Target: the pili assembly chaperone N-terminal domain-containing protein from Fusobacterium.

Target sequence: MKKLLLLMIFFLNTLSYAYINLYPLKFEKDITNGAAQQFVLYNRTTKERKYRVYVEKVEGKRSMAEWVEVYPKSILLEALEEDVIKIFVKAPEGTPEGEYQANLVIKEVALPVIKQDKEERKKKARIMTMVKLRLKGKVNYE

Starting nanobody (VHH), numbered sequentially along the chain: QVQLQESGGGLVQPGGSLRLSCAASGTTDGLISSGWYRQAPGKERELVASINFGGRTKYAESVEGRFTISRDNVKNTLYLQMNSLKPEDTAMYYCRDVLNDSWGQGTQVTVSS

Predicted starting complex, target first:
């Protein structure tokens, strides 16, 4: 049975939220004439962290990833600080009606060597934070 | 749409105190990242105090030690306790909701003898 694997994935996802908050955890909007939303990204850790912010396709789904504009694409957050991520997406004219999807990805990246402390340089396998948020856009000309 | 309503402003003598309130409606998540800004005549709007998602506060240097920002998540209300008020604190005070990119209409604070 795959129930144990699903429980382990749930615990790993829970561990990711021990290091950041991303709010809100939902994007579902009509994108026919453009849609925008802001998200708050909060660094829950006691250390400075750097994140890349990008959008990727969802395998097996109609993609809006190419239509999403994300700002900023890189965020440096001091301990217990927050910043805003802004998203804008508009379907090109003539896009068939229906649902389109993408993932918003926030991925921790290594700080430059100059900024890493001595202990971070020696750590072999520190888990880097990565969170994916499903984005759903609907095209409807009615 | 999020609606923000400030209250608690008024006329006060130097050295006095005021407590501003900002009630958020039209949302269950209002003010989770929020702050108070002020604008004096002829000046740009400036940050006075902020409180972030995790509860960390920040203050403008000119008000640190005299003002205290706080948030009541049950009442969905942001507060600014202003003590030891000075004439230079005279301004229109605005509440901001960062998540919804929203502002209140402001409440006037006037410090005058």
């Amino acid at each position: 049975m795959k129930k144990l694997l699903l429980l382990m994935i749930f615990f790993l996802n829970t561990l990711s939220y021990a290091y950041i908050n991303l709010y809100p955890l939902k994007f579902e909007k009509d994108i026919t004439n453009g849609a925008a939303q802001q998200f708050v990204l909060y660094n829950r850790t006691t250390k400075e962290r750097k994140y890349r912010v990008y959008v990727e396709k969802v395998e097996g789904k109609r993609s809006m990833a190419e239509w999403v504009e994300v700002y900023p694409k890189s965020i440096l957050l001091e301990a217990l600080e927050e910043d805003v991520i802004k998203i804008f997406v508009k379907a090109p004219e003539g896009t068939p009606e229906g649902e389109y999807q993408a993932n918003l990805v926030i991925k921790e990246v290594a700080l430059p060597v100059i900024k890493q402390d001595k202990e971070e340089r020696k750590k072999k396998a520190r888990i880097m934070t990565m969170v994916k948020l499903r984005l759903k856009g609907k095209v409807n000309y009615e | 749409q999020v609606q923000l309503q400030e209250s608690g402003g008024g006329l006060v003598q130097p050295g006095g105190s005021l407590r501003l309130s900002c009630a958020a409606s039209g949302t269950t998540d209002g003010l989770i990242s929020s702050g108070w800004y002020r604008q004096a005549p002829g000046k740009e709007r400036e940050l006075v105090a902020s409180i972030n998602f995790g509860g960390r506060t920040k203050y403008a240097e000119s008000v640190e030690g005299r003002f205290t920002i706080s948030r009541d998540n049950v009442k969905n209300t942001l507060y600014l306790q202003m003590n030891s008020l000075k004439p230079e604190d005279t301004a229109m005070y605005y509440c901001r909701d960062v998540l919804n990119d929203s502002w209140g209409q402001g409440t006037q604070v006037t410090v005058s003898s």

All structures and binding changes here were predicted by a computational model, and none was measured.

## Variant 1: L99->I

L99->I in the binder likely made it a poorer binder than the reference, the best design so far, which at this point was the starting nanobody. L99 sat in CDR3 and packed against Y23 and V40, both on target strands. Isoleucine kept those partners and also reached the target's P24, while binder residues S33 and D101 picked up packing with target V40 and Q38, respectively. These added contacts did not explain the decline, and the substitution was dropped.

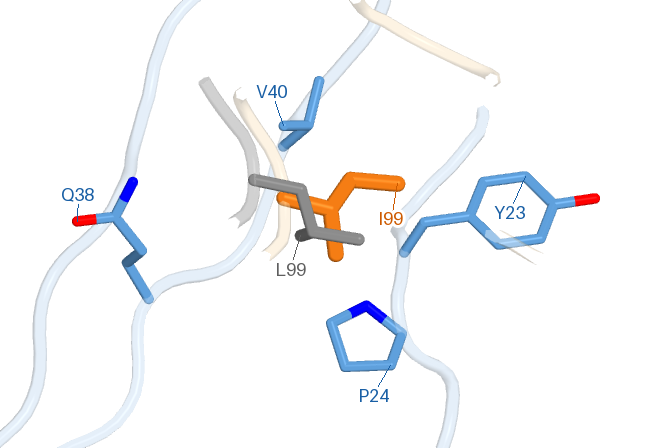
L99->I beside target Y23, P24, Q38 and V40, with the old side chain in gray, the new one in orange and target residues in blue. Here and below, any dashes link polar atoms that lie close in one sampled model; some don't hold up in repeat predictions, and the text doesn't count them.

## Variant 2: N52->R

When N52->R was introduced into the reference, predicted binding declined sharply. N52, in CDR2, packed against the target's Y42 and E82 and hydrogen-bonded to the backbone of its L80. The arginine variant could not be placed reliably on the target. A positive charge might look attractive near target E81 and E82, but arginine is much longer than asparagine and may have been unable to reproduce that close backbone interaction.

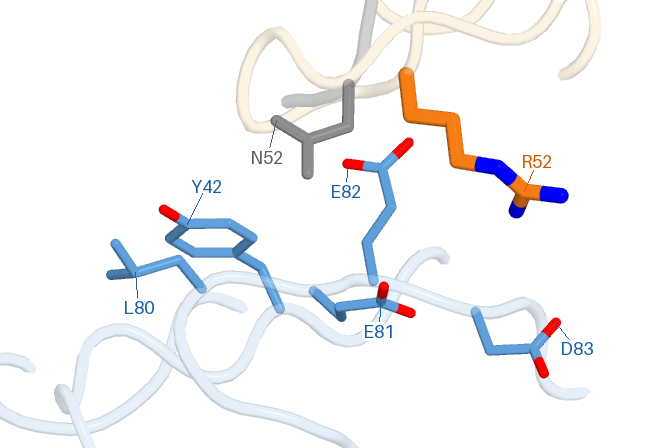
N52->R with target Y42, L80, E81 and E82.

## Variant 3: V98->L

The effect of V98->L was a large drop in predicted affinity. V98, in CDR3, used its backbone to hydrogen-bond to the target's Q38. Leucine has the same backbone groups, yet the model found no convincing binding arrangement for it. Valine's branching next to the backbone may have helped hold the loop in its original shape, though the contacts alone could not establish that.

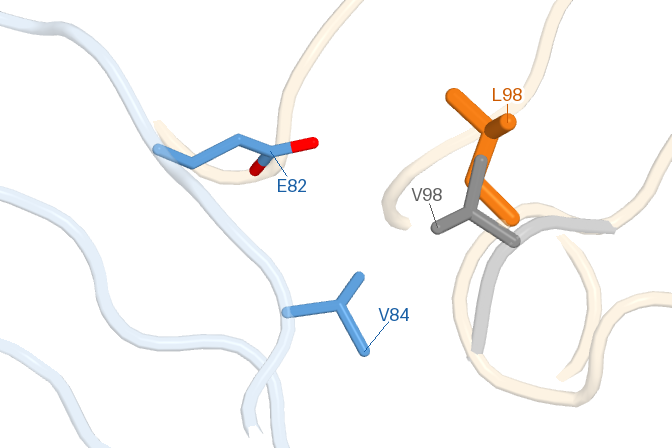
V98->L laid onto the reference pose, with target E82 and V84.

## Variant 4: L99->Y

L99->Y in the binder weakened modelled binding to the target. It replaced the leucine lying against target Y23 and V40 with a larger aromatic ring carrying a hydroxyl, and the resulting complex was too uncertain to read contacts from. Tyrosine can pair well with another aromatic residue, but this spot may have suited a compact aliphatic group better.

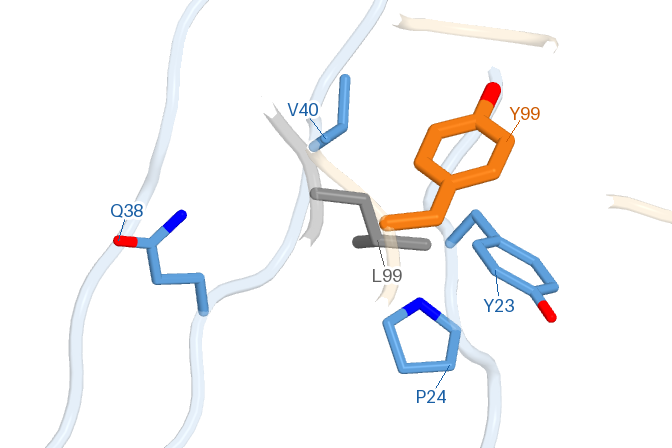
L99->Y with target Y23, P24, Q38 and V40.

## Variant 5: D101->T

D101->T seemed to hurt predicted binding badly. D101, in CDR3, only grazed the target's Q38, and with threonine there was no dependable pose. So faint a contact did not account for so large a loss. One possibility is that the aspartate's charge or hydrogen bonding supported the shape of CDR3 itself.

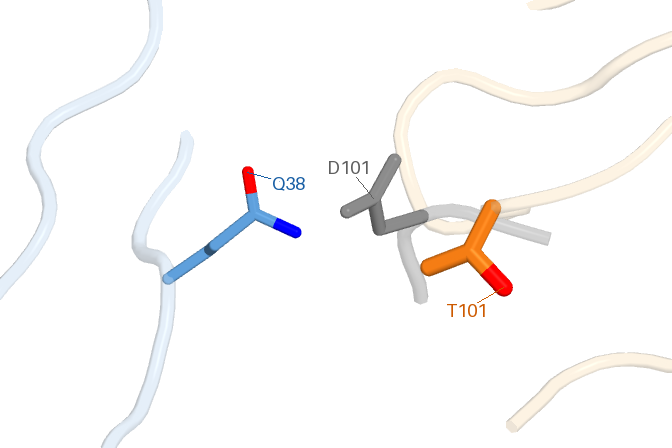
D101->T next to target Q38.

## Variant 6: N52->K

With N52->K, the nanobody was likely a far poorer binder than the reference. The model could not settle on a placement, so nothing could be identified as replacing the asparagine's packing on target Y42 and E82 or its bond to the L80 backbone. Lysine thus behaved like arginine, which suggested that the nearby target glutamates were not enough to make a long, positive side chain useful here.

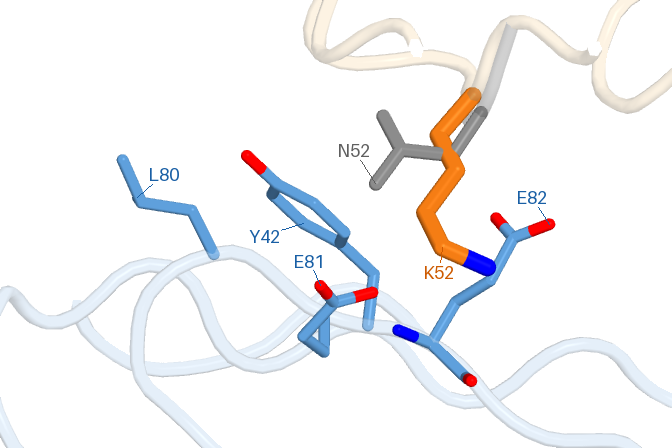
N52->K laid onto the reference pose, with target Y42, L80, E81 and E82.

## Variant 7: G54->S

Once G54->S was introduced, computed binding declined. G54, in CDR2, made only marginal contact with the target's Y42, and the serine variant had no well-defined position on the target. Glycine permits backbone angles that other residues disfavor and takes up very little room. Either property could have mattered beside binder N52 and F53, which both leaned on that same tyrosine.

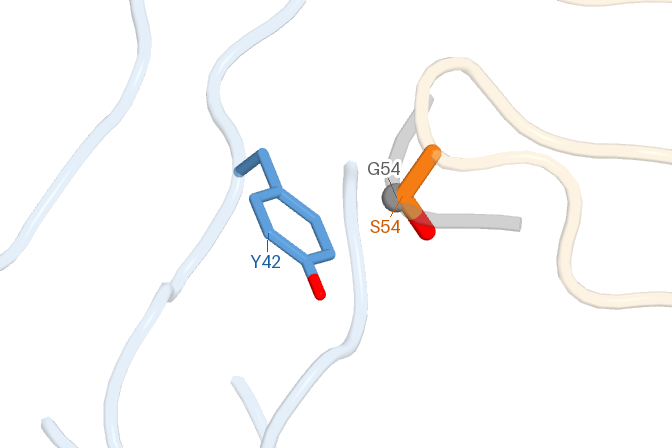
G54->S next to target Y42.

## Variant 8: V98->K

As for V98->K, it left predicted affinity about unchanged, although the nanobody bound in a different pose. Where V98 had made a backbone hydrogen bond to target Q38, K98 packed against target L76 and formed salt bridges with E78 and E81. Lysine's hydrocarbon stem and charged tip suited that mix of leucine and glutamates. Because the binder had moved, the result did not show that lysine fitted the original interface. The starting design remained the reference.

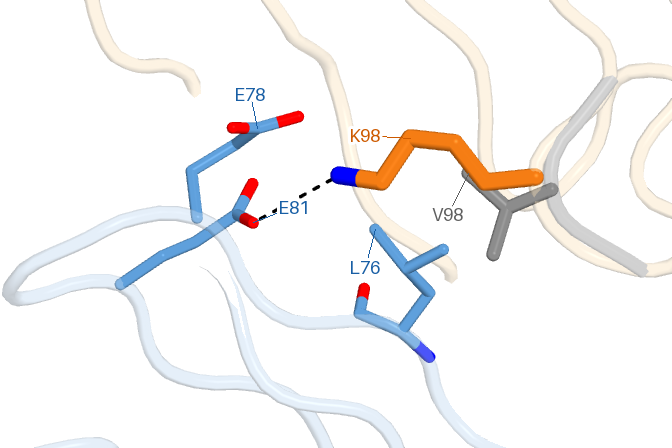
V98->K with the earlier binder laid onto the new pose, showing target L76, E78 and E81.

## Variant 9: L99->M

L99->M in the binder was predicted to weaken binding. Methionine is hydrophobic and close to leucine in size, so it might have covered target Y23 and V40 in the same way, but the modelled complex was unreliable. Hydrophobicity alone was apparently insufficient, perhaps because a flexible, unbranched chain presents a less defined packing surface.

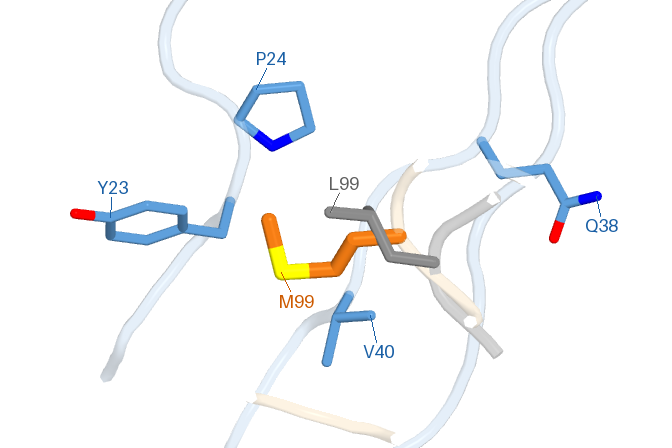
L99->M with target Y23, P24, Q38 and V40.

## Variant 10: L99->P

L99->P appeared to hurt binding in the model, and it too yielded no trustworthy pose. Proline has less reach than the leucine that packed on target Y23 and V40. It also removes the backbone NH and restricts the chain, so it may have bent CDR3 directly beside binder V98 and its bond to target Q38.

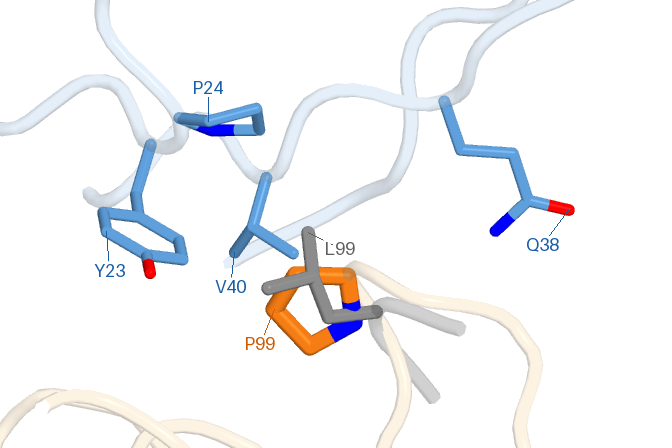
L99->P with target Y23, P24, Q38 and V40.

## Variant 11: N52->V

N52->V likely gave a poorer binder than the reference, though the loss was smaller than with arginine or lysine. Again the binding arrangement was uncertain. Valine is compact but has no side-chain group that could hydrogen-bond to the target's L80 backbone. Together, the three substitutions suggested that position 52 needed both modest size and asparagine's polar amide.

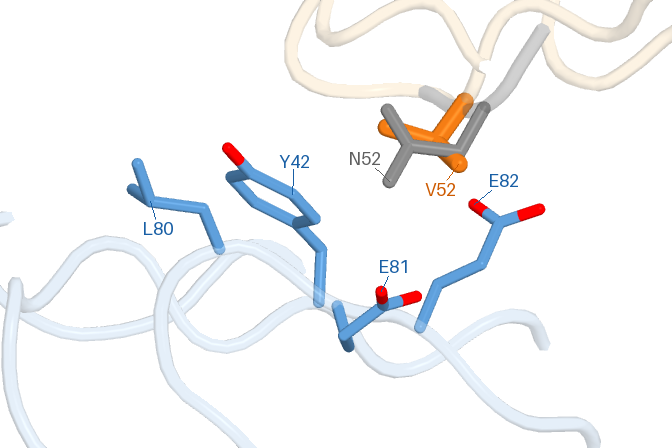
N52->V with target Y42, L80, E81 and E82.

## Variant 12: F53->I

When F53->I went into the reference, predicted binding improved. F53, in CDR2, had packed against target N21, Y23, V40 and Y42, with its backbone hydrogen-bonded to E82. Isoleucine gave up N21 but kept the other packing partners and the hydrogen bond, and binder D101 now packed against target Q38. An aromatic ring was evidently not required, and the smaller, branched side chain may have sat more comfortably against the valine and two tyrosines. This variant became the new reference.

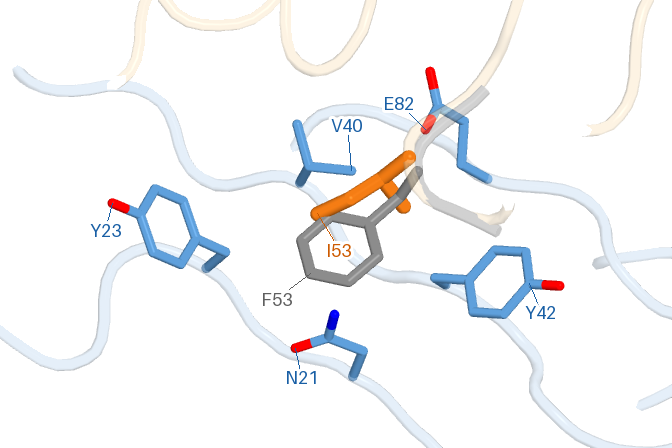
F53->I with target N21, Y23, V40, Y42 and E82.

## Variant 13: I32->W

What I32->W did to the new reference was lower its predicted affinity sharply. I32, in CDR1, had packed against the target's Y23, whereas tryptophan made no consistent target contact. The losses spread further: binder D29 lost both its hydrogen bond and its packing with Y23, and R56 in CDR2 lost its bond to the backbone of target A79. The bulky indole probably disturbed the seating of CDR1 and, through it, the wider interface. I32 was retained.

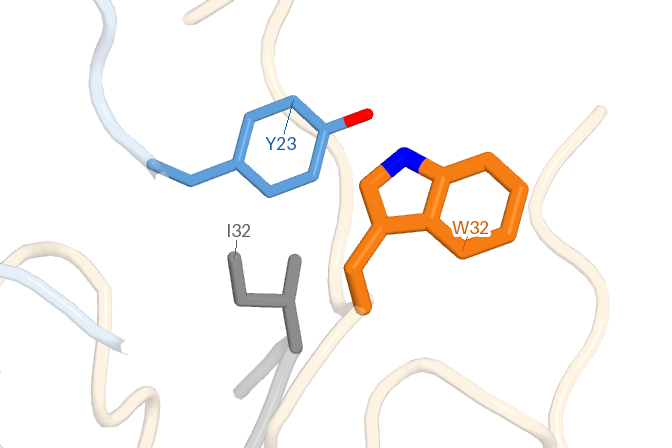
I32->W next to target Y23.

## Variant 14: I53->L

I53->L in the binder weakened computed binding relative to the reference. Leucine preserved the packing on target V40 and Y42 and the backbone bond to E82, but it touched N21 in place of Y23. The two side chains are isomers, so shape was the likely cause. Reaching Y23 could not be the whole story, since phenylalanine had also done so, and isoleucine's branch close to the backbone may simply have fitted best. I53 stayed.

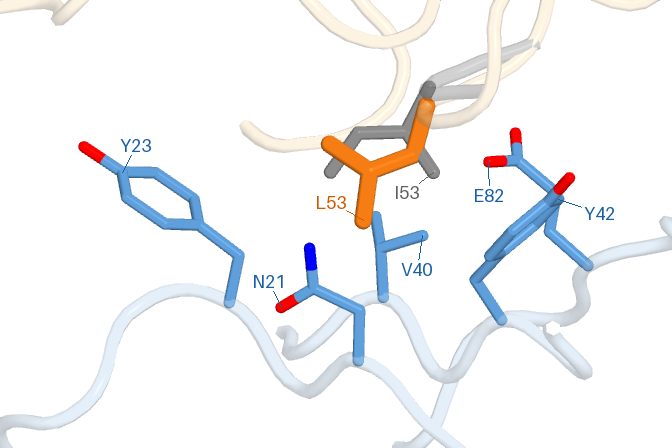
I53->L with target N21, Y23, V40, Y42 and E82.

## Variant 15: L99->I

L99->I, now made alongside I53, seemed to help predicted binding. Isoleucine kept the packing on target Y23 and V40, though it lacked the backbone hydrogen bond to Q38 that L99 made in this reference. Elsewhere, binder I53 gained packing on target N21 and binder V98 on target V40, while binder D29 lost its hydrogen bond to Y23. Closer nonpolar packing may have outweighed the lost bonds.

The same substitution had been unfavorable with F53 present. Positions 53 and 99 both contacted target Y23 and V40, so a plausible reading is that the smaller residue at 53 let I99 settle better on their shared patch. The substitution was kept.

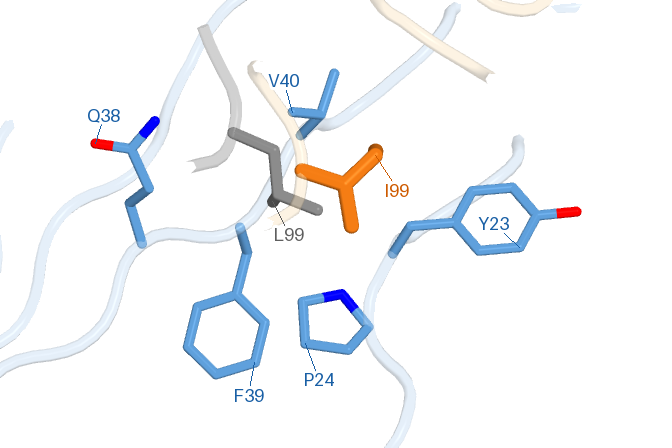
L99->I with target Y23, P24, Q38, F39 and V40.

## The resulting design

The best design overall carried F53->I/L99->I. It was predicted to bind far better than the starting nanobody, with moderate confidence in its modelled interface.

Final sequence: QVQLQESGGGLVQPGGSLRLSCAASGTTDGLISSGWYRQAPGKERELVASINIGGRTKYAESVEGRFTISRDNVKNTLYLQMNSLKPEDTAMYYCRDVINDSWGQGTQVTVSS

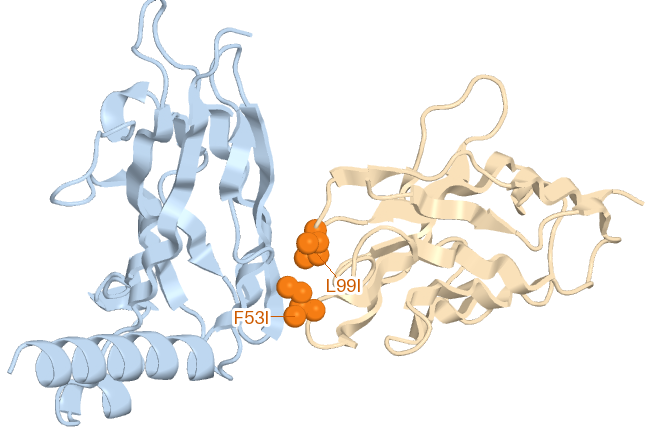
The whole final complex, with the target in pale blue, the binder in pale orange and side chains that differ from the start as orange spheres.

## What this target wants from a binder

The predictions favored compact, branched hydrophobic side chains over the target's strand surface at Y23, V40 and Y42. Binder I53 covered all three plus N21, I99 shared Y23 and V40, V98 added packing on V40, and I32 and D29 lay against Y23. Positions 53 and 99 were best chosen together, since isoleucine at 99 helped with I53 and hurt with F53.

Beside that patch, the modelled interface used polar partners for target L80, E81 and E82. Binder N52 bonded to the L80 backbone, while S33 and the backbone of I53 bonded to E82. R56 and K58 formed salt bridges with E81, although S33, R56 and K58 were never varied. Target Q38 met the backbone of binder V98 and packed against D101.

The predictions argued most strongly against long positive side chains at binder position 52, tryptophan at 32, leucine at 98 and threonine at 101. They also disfavored valine at 52, leucine in place of I53, serine at 54, and, with F53 present, tyrosine, methionine or proline at 99. G54 and D101 were worth keeping even though they hardly touched the target in the starting model.